# Reading the interface between a minibinder and a single-stranded DNA-binding protein

The target, single-stranded DNA-binding protein from Membranihabitans: MKNVRNQVQIIGRLGRDVELKTTQGDKKLANMNVAVNRYYTNAIGQKVENTDWFRVVAWGKMAENMANILHKGDEVMIQGRLATRSYEDKNKILQYVTEIVAEQFLFITSPKQVVAS

The starting binder, 74 residues long: SIREELLEIFESLAEKFENGEITAKDVWDAVFDVFENEKYYELIPALKVRFVYVDDDEELLSALKGAVRWLEQQ

Structure prediction before any mutation:
Amino acid sequence: MKNVRNQVQIIGRLGRDVELKTTQGDKKLANMNVAVNRYYTNAIGQKVENTDWFRVVAWGKMAENMANILHKGDEVMIQGRLATRSYEDKNKILQYVTEIVAEQFLFITSPKQVVAS
Amino acid sequence: SIREELLEIFESLAEKFENGEITAKDVWDAVFDVFENEKYYELIPALKVRFVYVDDDEELLSALKGAVRWLEQQ
């Protein structure tokens, strides 16, 4: 392991198509949101579903590859590292965002049936 | 140190870009060279996220200066 202090792996589904952007320097950036579902049975036998949403960013060739390969609803494994940034929202209030900076991905599967528009 | 190397790189980019000595393309090329250099591996994620929402020259300069300030704290 290159970094024992900061490593993450998630498996989840894309909430929307990958947003691919080109910078002023012709560099590629991809933004995406990945939904990770967890299912468990609580102490009284009820099934519980919980969904966590993670922001994922990728740069360069990986960004291009993710945008070309992945589509809304696809199941993907993301490996990378967490990073936090800040910004001021429209109300001038400082906000913090933690994102996964992707270093590897693996397409797993498409949804069984795509919902018609 | 790795931090001091990066600090020198980003300080130089910010100064030259602000003074008009280099273009936004020159900045992005240099920034990507940093992103792709495994020598800087442990600091790369924090640097990468600082450039996610850069759409113009003013935001690019702000990102460079933000990177300098962050590196000064490491």

The site lies mostly on the target's strands, where nonpolar L29, V57, W59 and V101 are accompanied by basic K21, K27, R81 and R85. The binder meets it mainly through helices 2 and 3 and the loop that follows.

Every verdict on binding here comes from a prediction, with structures and outcomes alike computed rather than measured. Each mutant is built from and compared with the reference, the best design so far, beginning with the starting binder. Replacements are always in the binder.

## F35R

Problem: F35, in binder helix 2, rests against target W59. What happens when it becomes arginine?

Solution: The modelled interaction gets much weaker. The mutant cannot be placed reliably, so its contacts are unknown. A flexible, charged side chain is probably a poor substitute for this contact between two aromatic groups.

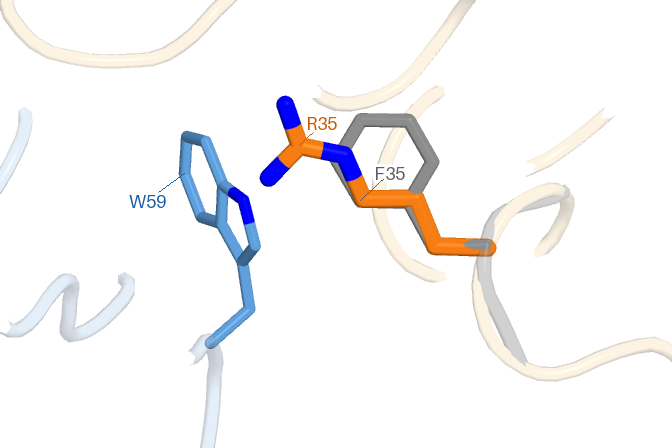
F35R near target W59, overlaid on the reference pose, with the old side chain gray, the new one orange and the target blue. These views use one predicted model apiece and draw its polar contacts as dashes; the description keeps to bonds found in a majority of the models.

## W28H

Problem: How does histidine fare in place of tryptophan in binder helix 2?

Solution: It greatly weakens the modelled interaction. Binder W28 spans target T23, Q24, G25, K27 and W59, a stretch that the smaller, more polar ring likely cannot cover. No dependable arrangement emerges for the mutant.

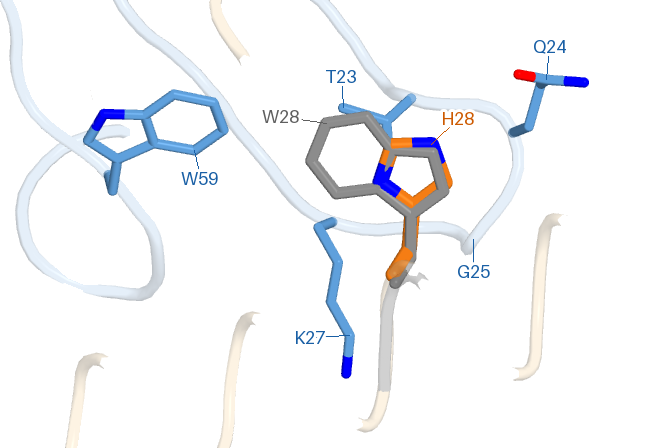
W28H on the reference pose, with target T23, Q24, G25, K27 and W59.

## K25A

Problem: What follows from trimming this helix 2 lysine to alanine?

Solution: Predicted binding is far weaker, and the binder's placement becomes uncertain. Binder K25 touches only target G25 and makes no salt bridge across the interface, so its contacts do not explain so large a loss.

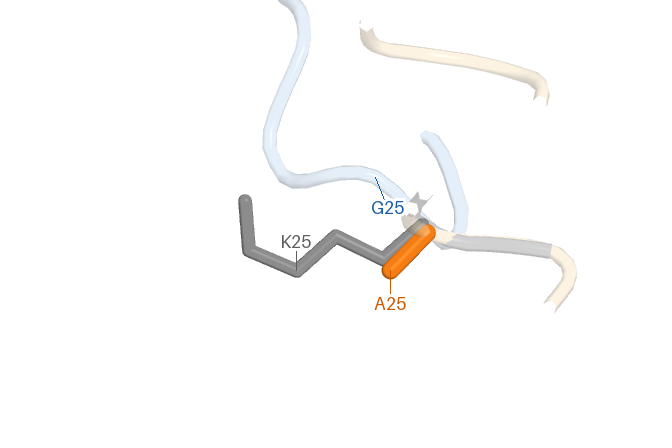
K25A on the reference pose, beside target G25.

## Y41N

Problem: Asparagine replaces tyrosine in binder helix 3. What is the effect?

Solution: The modelled interaction weakens sharply. Binder Y41 lies against target K2 and R81 and has a backbone hydrogen bond with R81, whereas the mutant has no trustworthy bound model. Short asparagine may offer those long side chains too little surface.

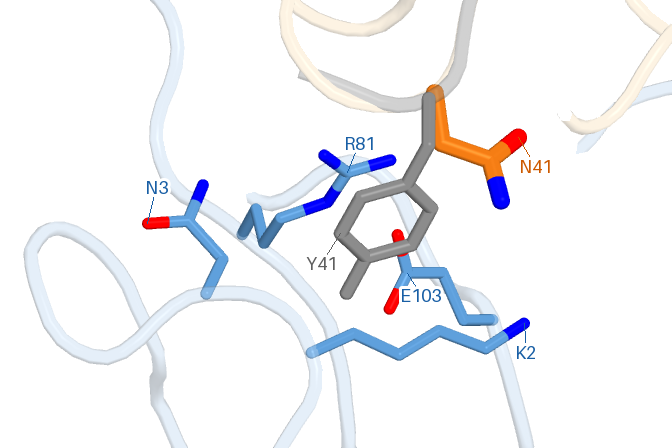
Y41N on the reference pose, with target K2, N3, R81 and E103.

## F32L

Problem: What does exchanging phenylalanine for leucine in binder helix 2 do?

Solution: It leaves the modelled interaction much weaker, with the docking unresolved. Binder F32 covers target K27, W59 and G60. Leucine is also hydrophobic, which suggests that the ring's reach or flat shape matters.

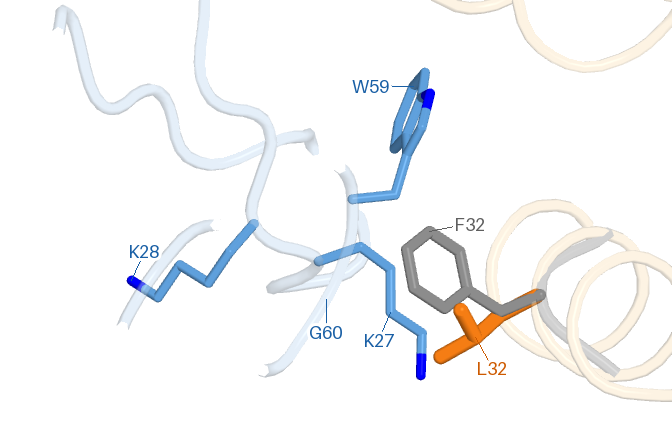
F32L on the reference pose, with target K27, K28, W59 and G60.

## R50W

Problem: How does the design respond to tryptophan in place of this helix 3 arginine?

Solution: The modelled interaction gets weaker. Binder R50 only grazes target T84, and the mutant's position is too uncertain to assign contacts to the tryptophan. The cause remains unclear.

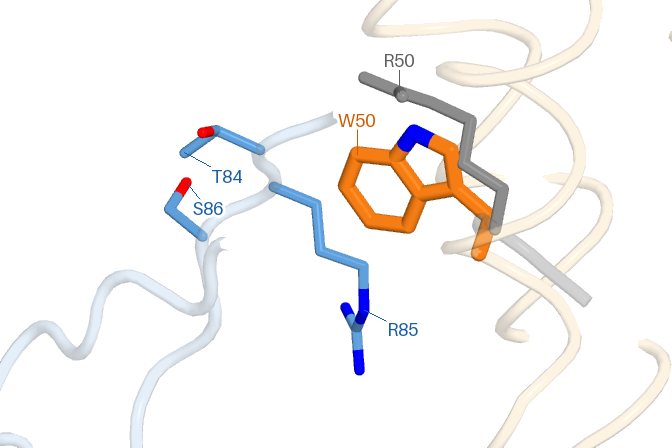
R50W beside target T84, R85 and S86.

## F32M

Problem: What happens with methionine at binder position 32?

Solution: Predicted binding weakens, though less than with leucine. Methionine's longer, flexible chain might replace more of the ring's contact with target K27, W59 and G60, but there is no reliable structure to confirm this.

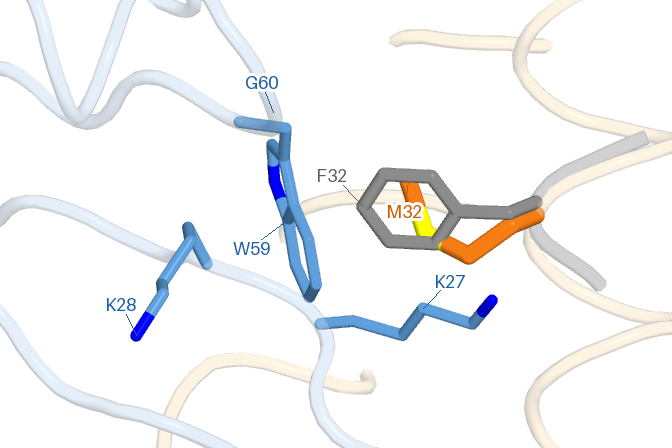
F32M with target K27, K28, W59 and G60.

## V54A

Problem: Valine becomes alanine in the loop after binder helix 3. What results?

Solution: The modelled interaction gets much stronger, and this mutant becomes the reference. Both side chains merely brush target Q24, but nearby binder V52 gains a backbone hydrogen bond with target K21. Removing a branched side chain may let the loop settle more favorably against the target.

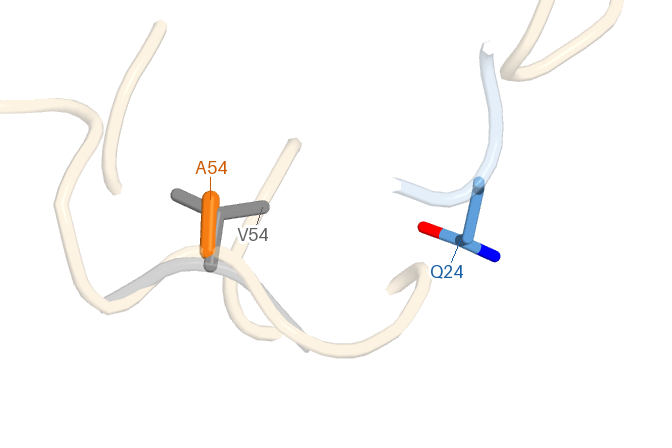
V54A beside target Q24.

## K25R

Problem: With V54A in place, what does arginine do at binder position 25?

Solution: A far weaker modelled interaction results, without a credible bound arrangement. Arginine keeps the positive charge, so charge alone seems insufficient. The lysine's contact with target G25 does not reveal why it outperforms both alanine and arginine.

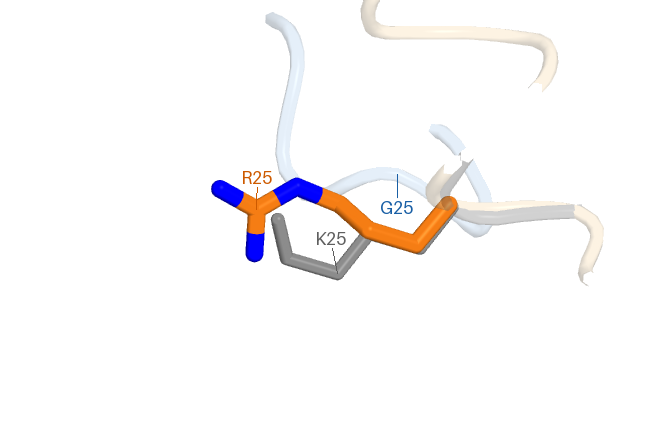
K25R on the reference pose, beside target G25.

## K48L

Problem: What comes of changing this helix 3 lysine to leucine?

Solution: The modelled interaction gets stronger, and the reference now carries K48L/V54A. Leucine keeps the lysine's contacts with target W59 and V101 and adds V57. This nonpolar patch plausibly prefers a side chain with no charge to pull out of water.

Helix 2 contacts also shift. Binder W28 gives up target G25 and W59 for a contact with L29 and a hydrogen bond to Q24. Binder K25 reaches target Q24, and binder F32 leaves target G60.

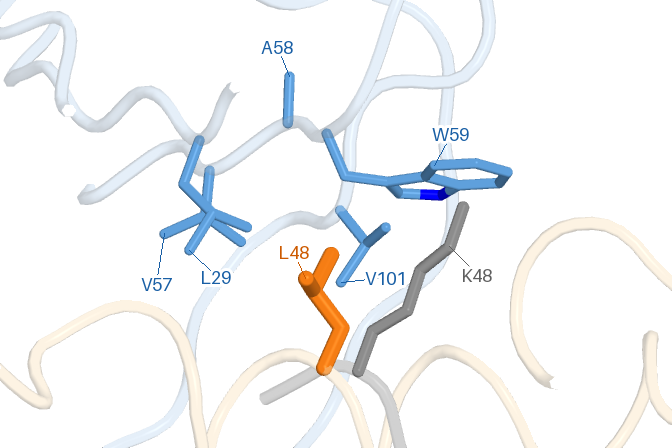
K48L among target L29, V57, A58, W59 and V101.

## V49A

Problem: How does shortening this helix 3 valine to alanine play out?

Solution: Predicted binding becomes much weaker. Valine touches target A83, R85 and E99, while alanine reaches only R85. That lost packing apparently outweighs a new hydrogen bond from binder Y41 to target R81 and a new contact between binder P45 and target A83.

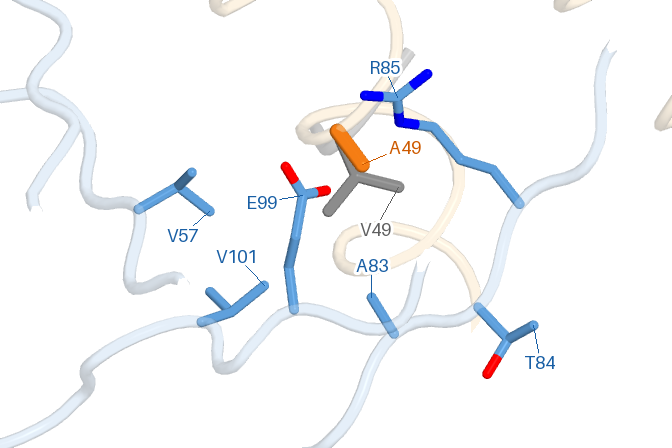
V49A with target residues including A83, R85 and E99.

## Y41F

Problem: What if binder Y41 loses just its hydroxyl group?

Solution: The modelled interaction stays about the same, and the reference is kept. In that reference, the tyrosine touches and hydrogen-bonds to target E103. Phenylalanine loses both links but retains the packing and backbone hydrogen bond with target R81, while binder L48 picks up target A58. Taken with Y41N, this suggests that the ring matters more than the hydroxyl.

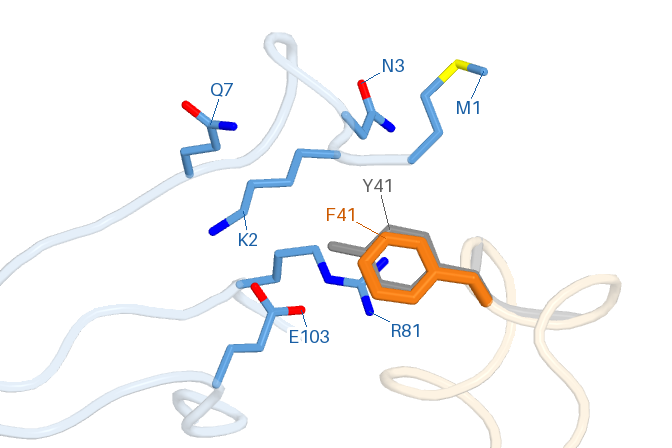
Y41F with target residues including K2, R81 and E103.

## V52P

Problem: What does proline do at the end of binder helix 3?

Solution: It makes the modelled interaction far weaker. Contacts with target L29 and V57 survive, but the backbone hydrogen bond with target K21 disappears, and binder V49 loses target E99. Proline restricts the backbone and lacks an amide hydrogen, so it may distort this turn.

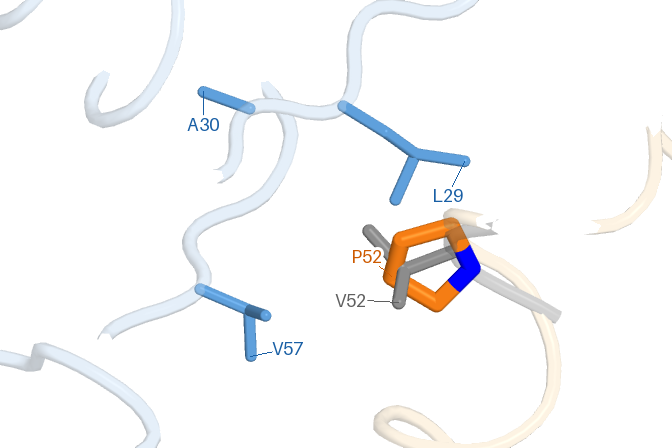
V52P with target L29, A30 and V57.

## F32D

Problem: How does aspartate fare at binder position 32, near target K27?

Solution: The modelled interaction is greatly weakened. Aspartate forms a salt bridge with target K27 and a hydrogen bond to W59, but loses the ring's contacts with target K28 and L29. Binder W28 regains target W59, yet loses its hydrogen bond to Q24, and binder A24 and K25 part from target Q24 and G25, respectively. The new polar bonds seem unable to repay the loss of a broad aromatic surface.

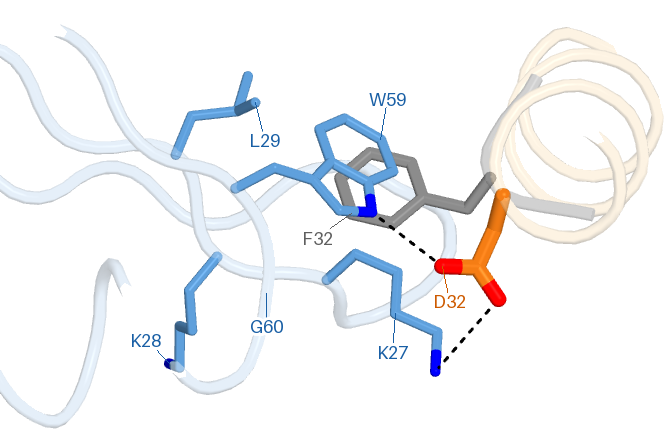
F32D with target K27, K28, L29, W59 and G60.

## V52Y

Problem: What is the effect of enlarging binder V52 to tyrosine?

Solution: Predicted binding weakens sharply. Tyrosine keeps valine's links to target K21, L29 and V57 and adds A30 and N31, while binder E38 gains a salt bridge with target K2. However, binder Y53 loses target N31, and binder W28 loses its hydrogen bond to target Q24. The bulky ring may win its contacts by displacing its neighbors.

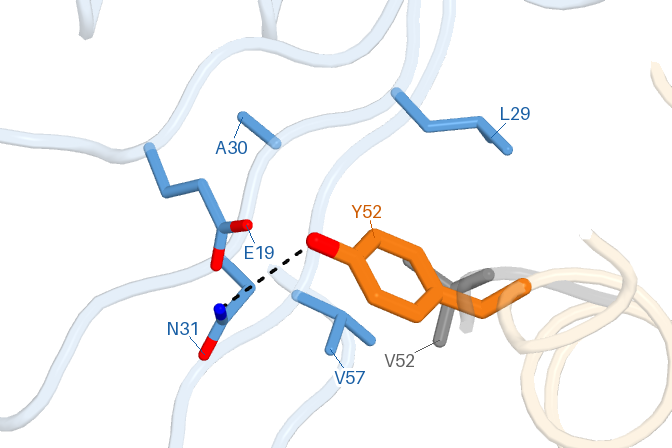
V52Y with target E19, L29, A30, N31 and V57.

## W28M

Problem: Methionine takes the place of binder W28. What follows?

Solution: The modelled interaction gets much weaker. Tryptophan touches target T23 and L29 and hydrogen-bonds to Q24, whereas methionine retains only T23. Binder A24 also loses target Q24, and binder V52 loses target L29. Since histidine fares badly too, tryptophan's combination of breadth and a hydrogen-bond donor is probably what suits this spot.

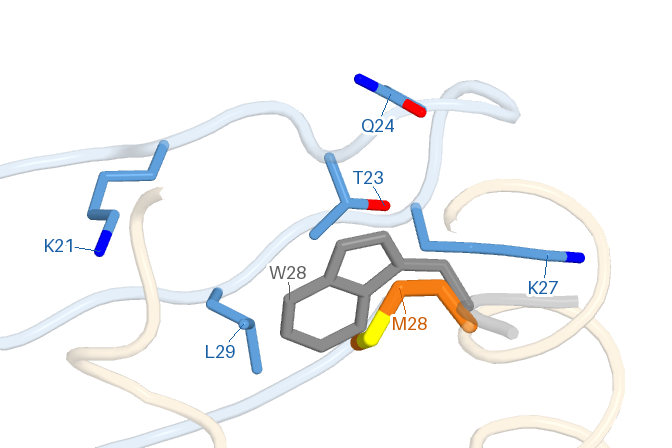
W28M with target K21, T23, Q24, K27 and L29.

## P45G

Problem: What happens when this helix 3 proline becomes glycine?

Solution: A large weakening of the modelled interaction follows. Proline's ring sits against target R81 and V101, which glycine scarcely reaches. Binder L48 gains target A58, but binder A24 and V52 lose target Q24 and L29, respectively, and binder W28 loses its hydrogen bond. Less packing and a looser backbone may together unsettle the wider interface.

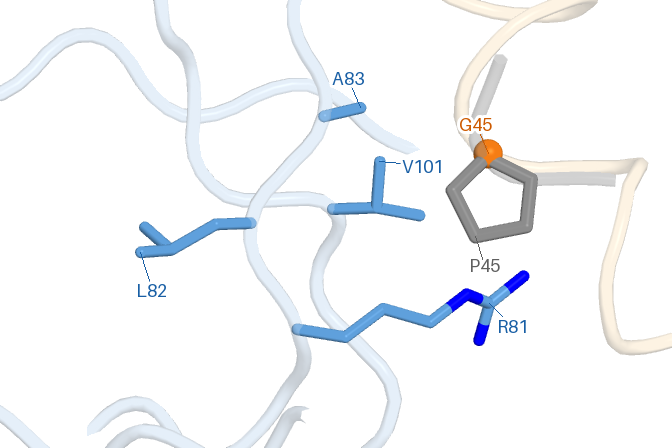
P45G with target R81, L82, A83 and V101.

## Y53R

Problem: How does arginine fare in place of this loop tyrosine, near target E99?

Solution: Modelled binding is far weaker. Binder Y53 lies against target N31, R85 and E99 and hydrogen-bonds to E99. Arginine might be repelled by nearby target R55 and R85, although the mutant's placement is too doubtful to tell.

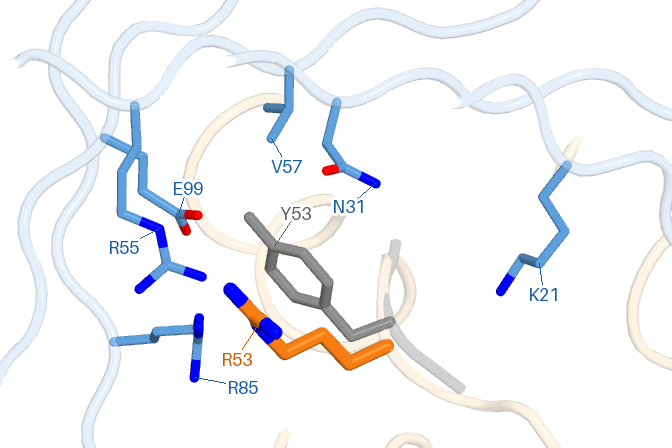
Y53R on the reference pose, with target residues including N31, R55, R85 and E99.

## V49F

Problem: What does phenylalanine do at binder position 49?

Solution: The modelled interaction weakens greatly. Like alanine, phenylalanine keeps target R85 but loses A83 and E99. Binder Y53 also loses target R85. New hydrogen bonds from binder Y41 and F51 to target R81 and K21, respectively, and a contact from binder P45 to target A83 do not compensate. With both smaller and larger replacements disfavored, the space appears to fit valine closely.

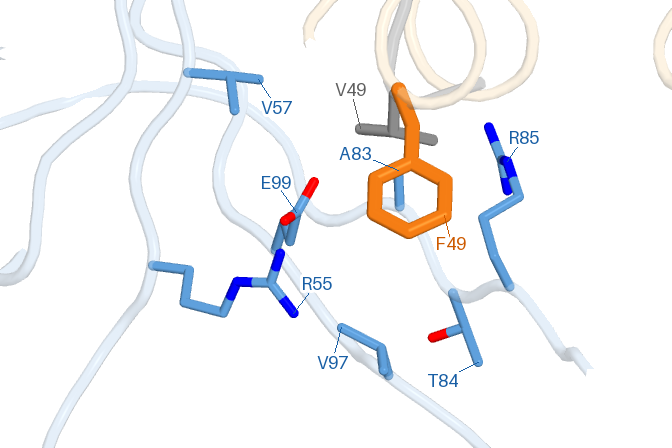
V49F with target residues including A83, R85 and E99.

## The final design and what the target wants

The best design is K48L/V54A, with a much stronger modelled interaction than the starting binder: SIREELLEIFESLAEKFENGEITAKDVWDAVFDVFENEKYYELIPALLVRFVYADDDEELLSALKGAVRWLEQQ

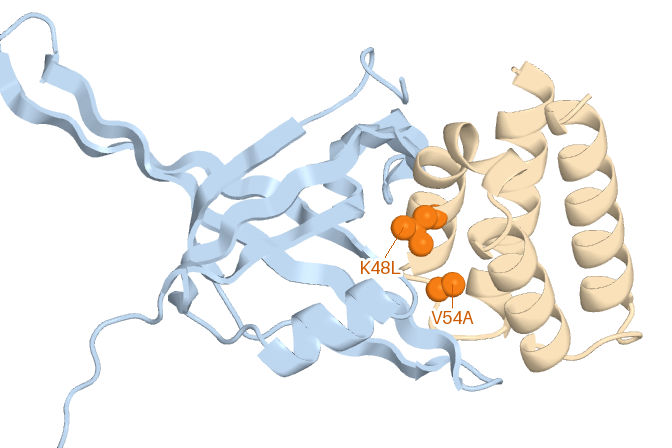
The final complex, with the target pale blue, the binder pale orange and the K48L/V54A side chains as orange spheres.

On binder helix 2, the predictions favor large aromatic side chains: W28 against target T23, Q24 and L29, and F32 and F35 around target W59. They also favor lysine at binder position 25, for reasons the contacts leave open.

On helix 3, they favor an aromatic ring at position 41 beside target R81, proline at 45, and nonpolar leucine at 48 against target V57, W59 and V101. Compact valines suit binder positions 49 and 52, and arginine is preferred to tryptophan at 50. In the binder's loop, they favor tyrosine at 53 and a small residue at 54, where the final model has the backbones of both V52 and A54 hydrogen-bonded to target K21.

The predictions argue against trading the binder's aromatic contacts for smaller or charged groups, resizing V49, putting proline or a bulky ring at 52, and reducing P45 to glycine. An added salt bridge or hydrogen bond is not enough to expect stronger binding when it comes at the cost of close packing.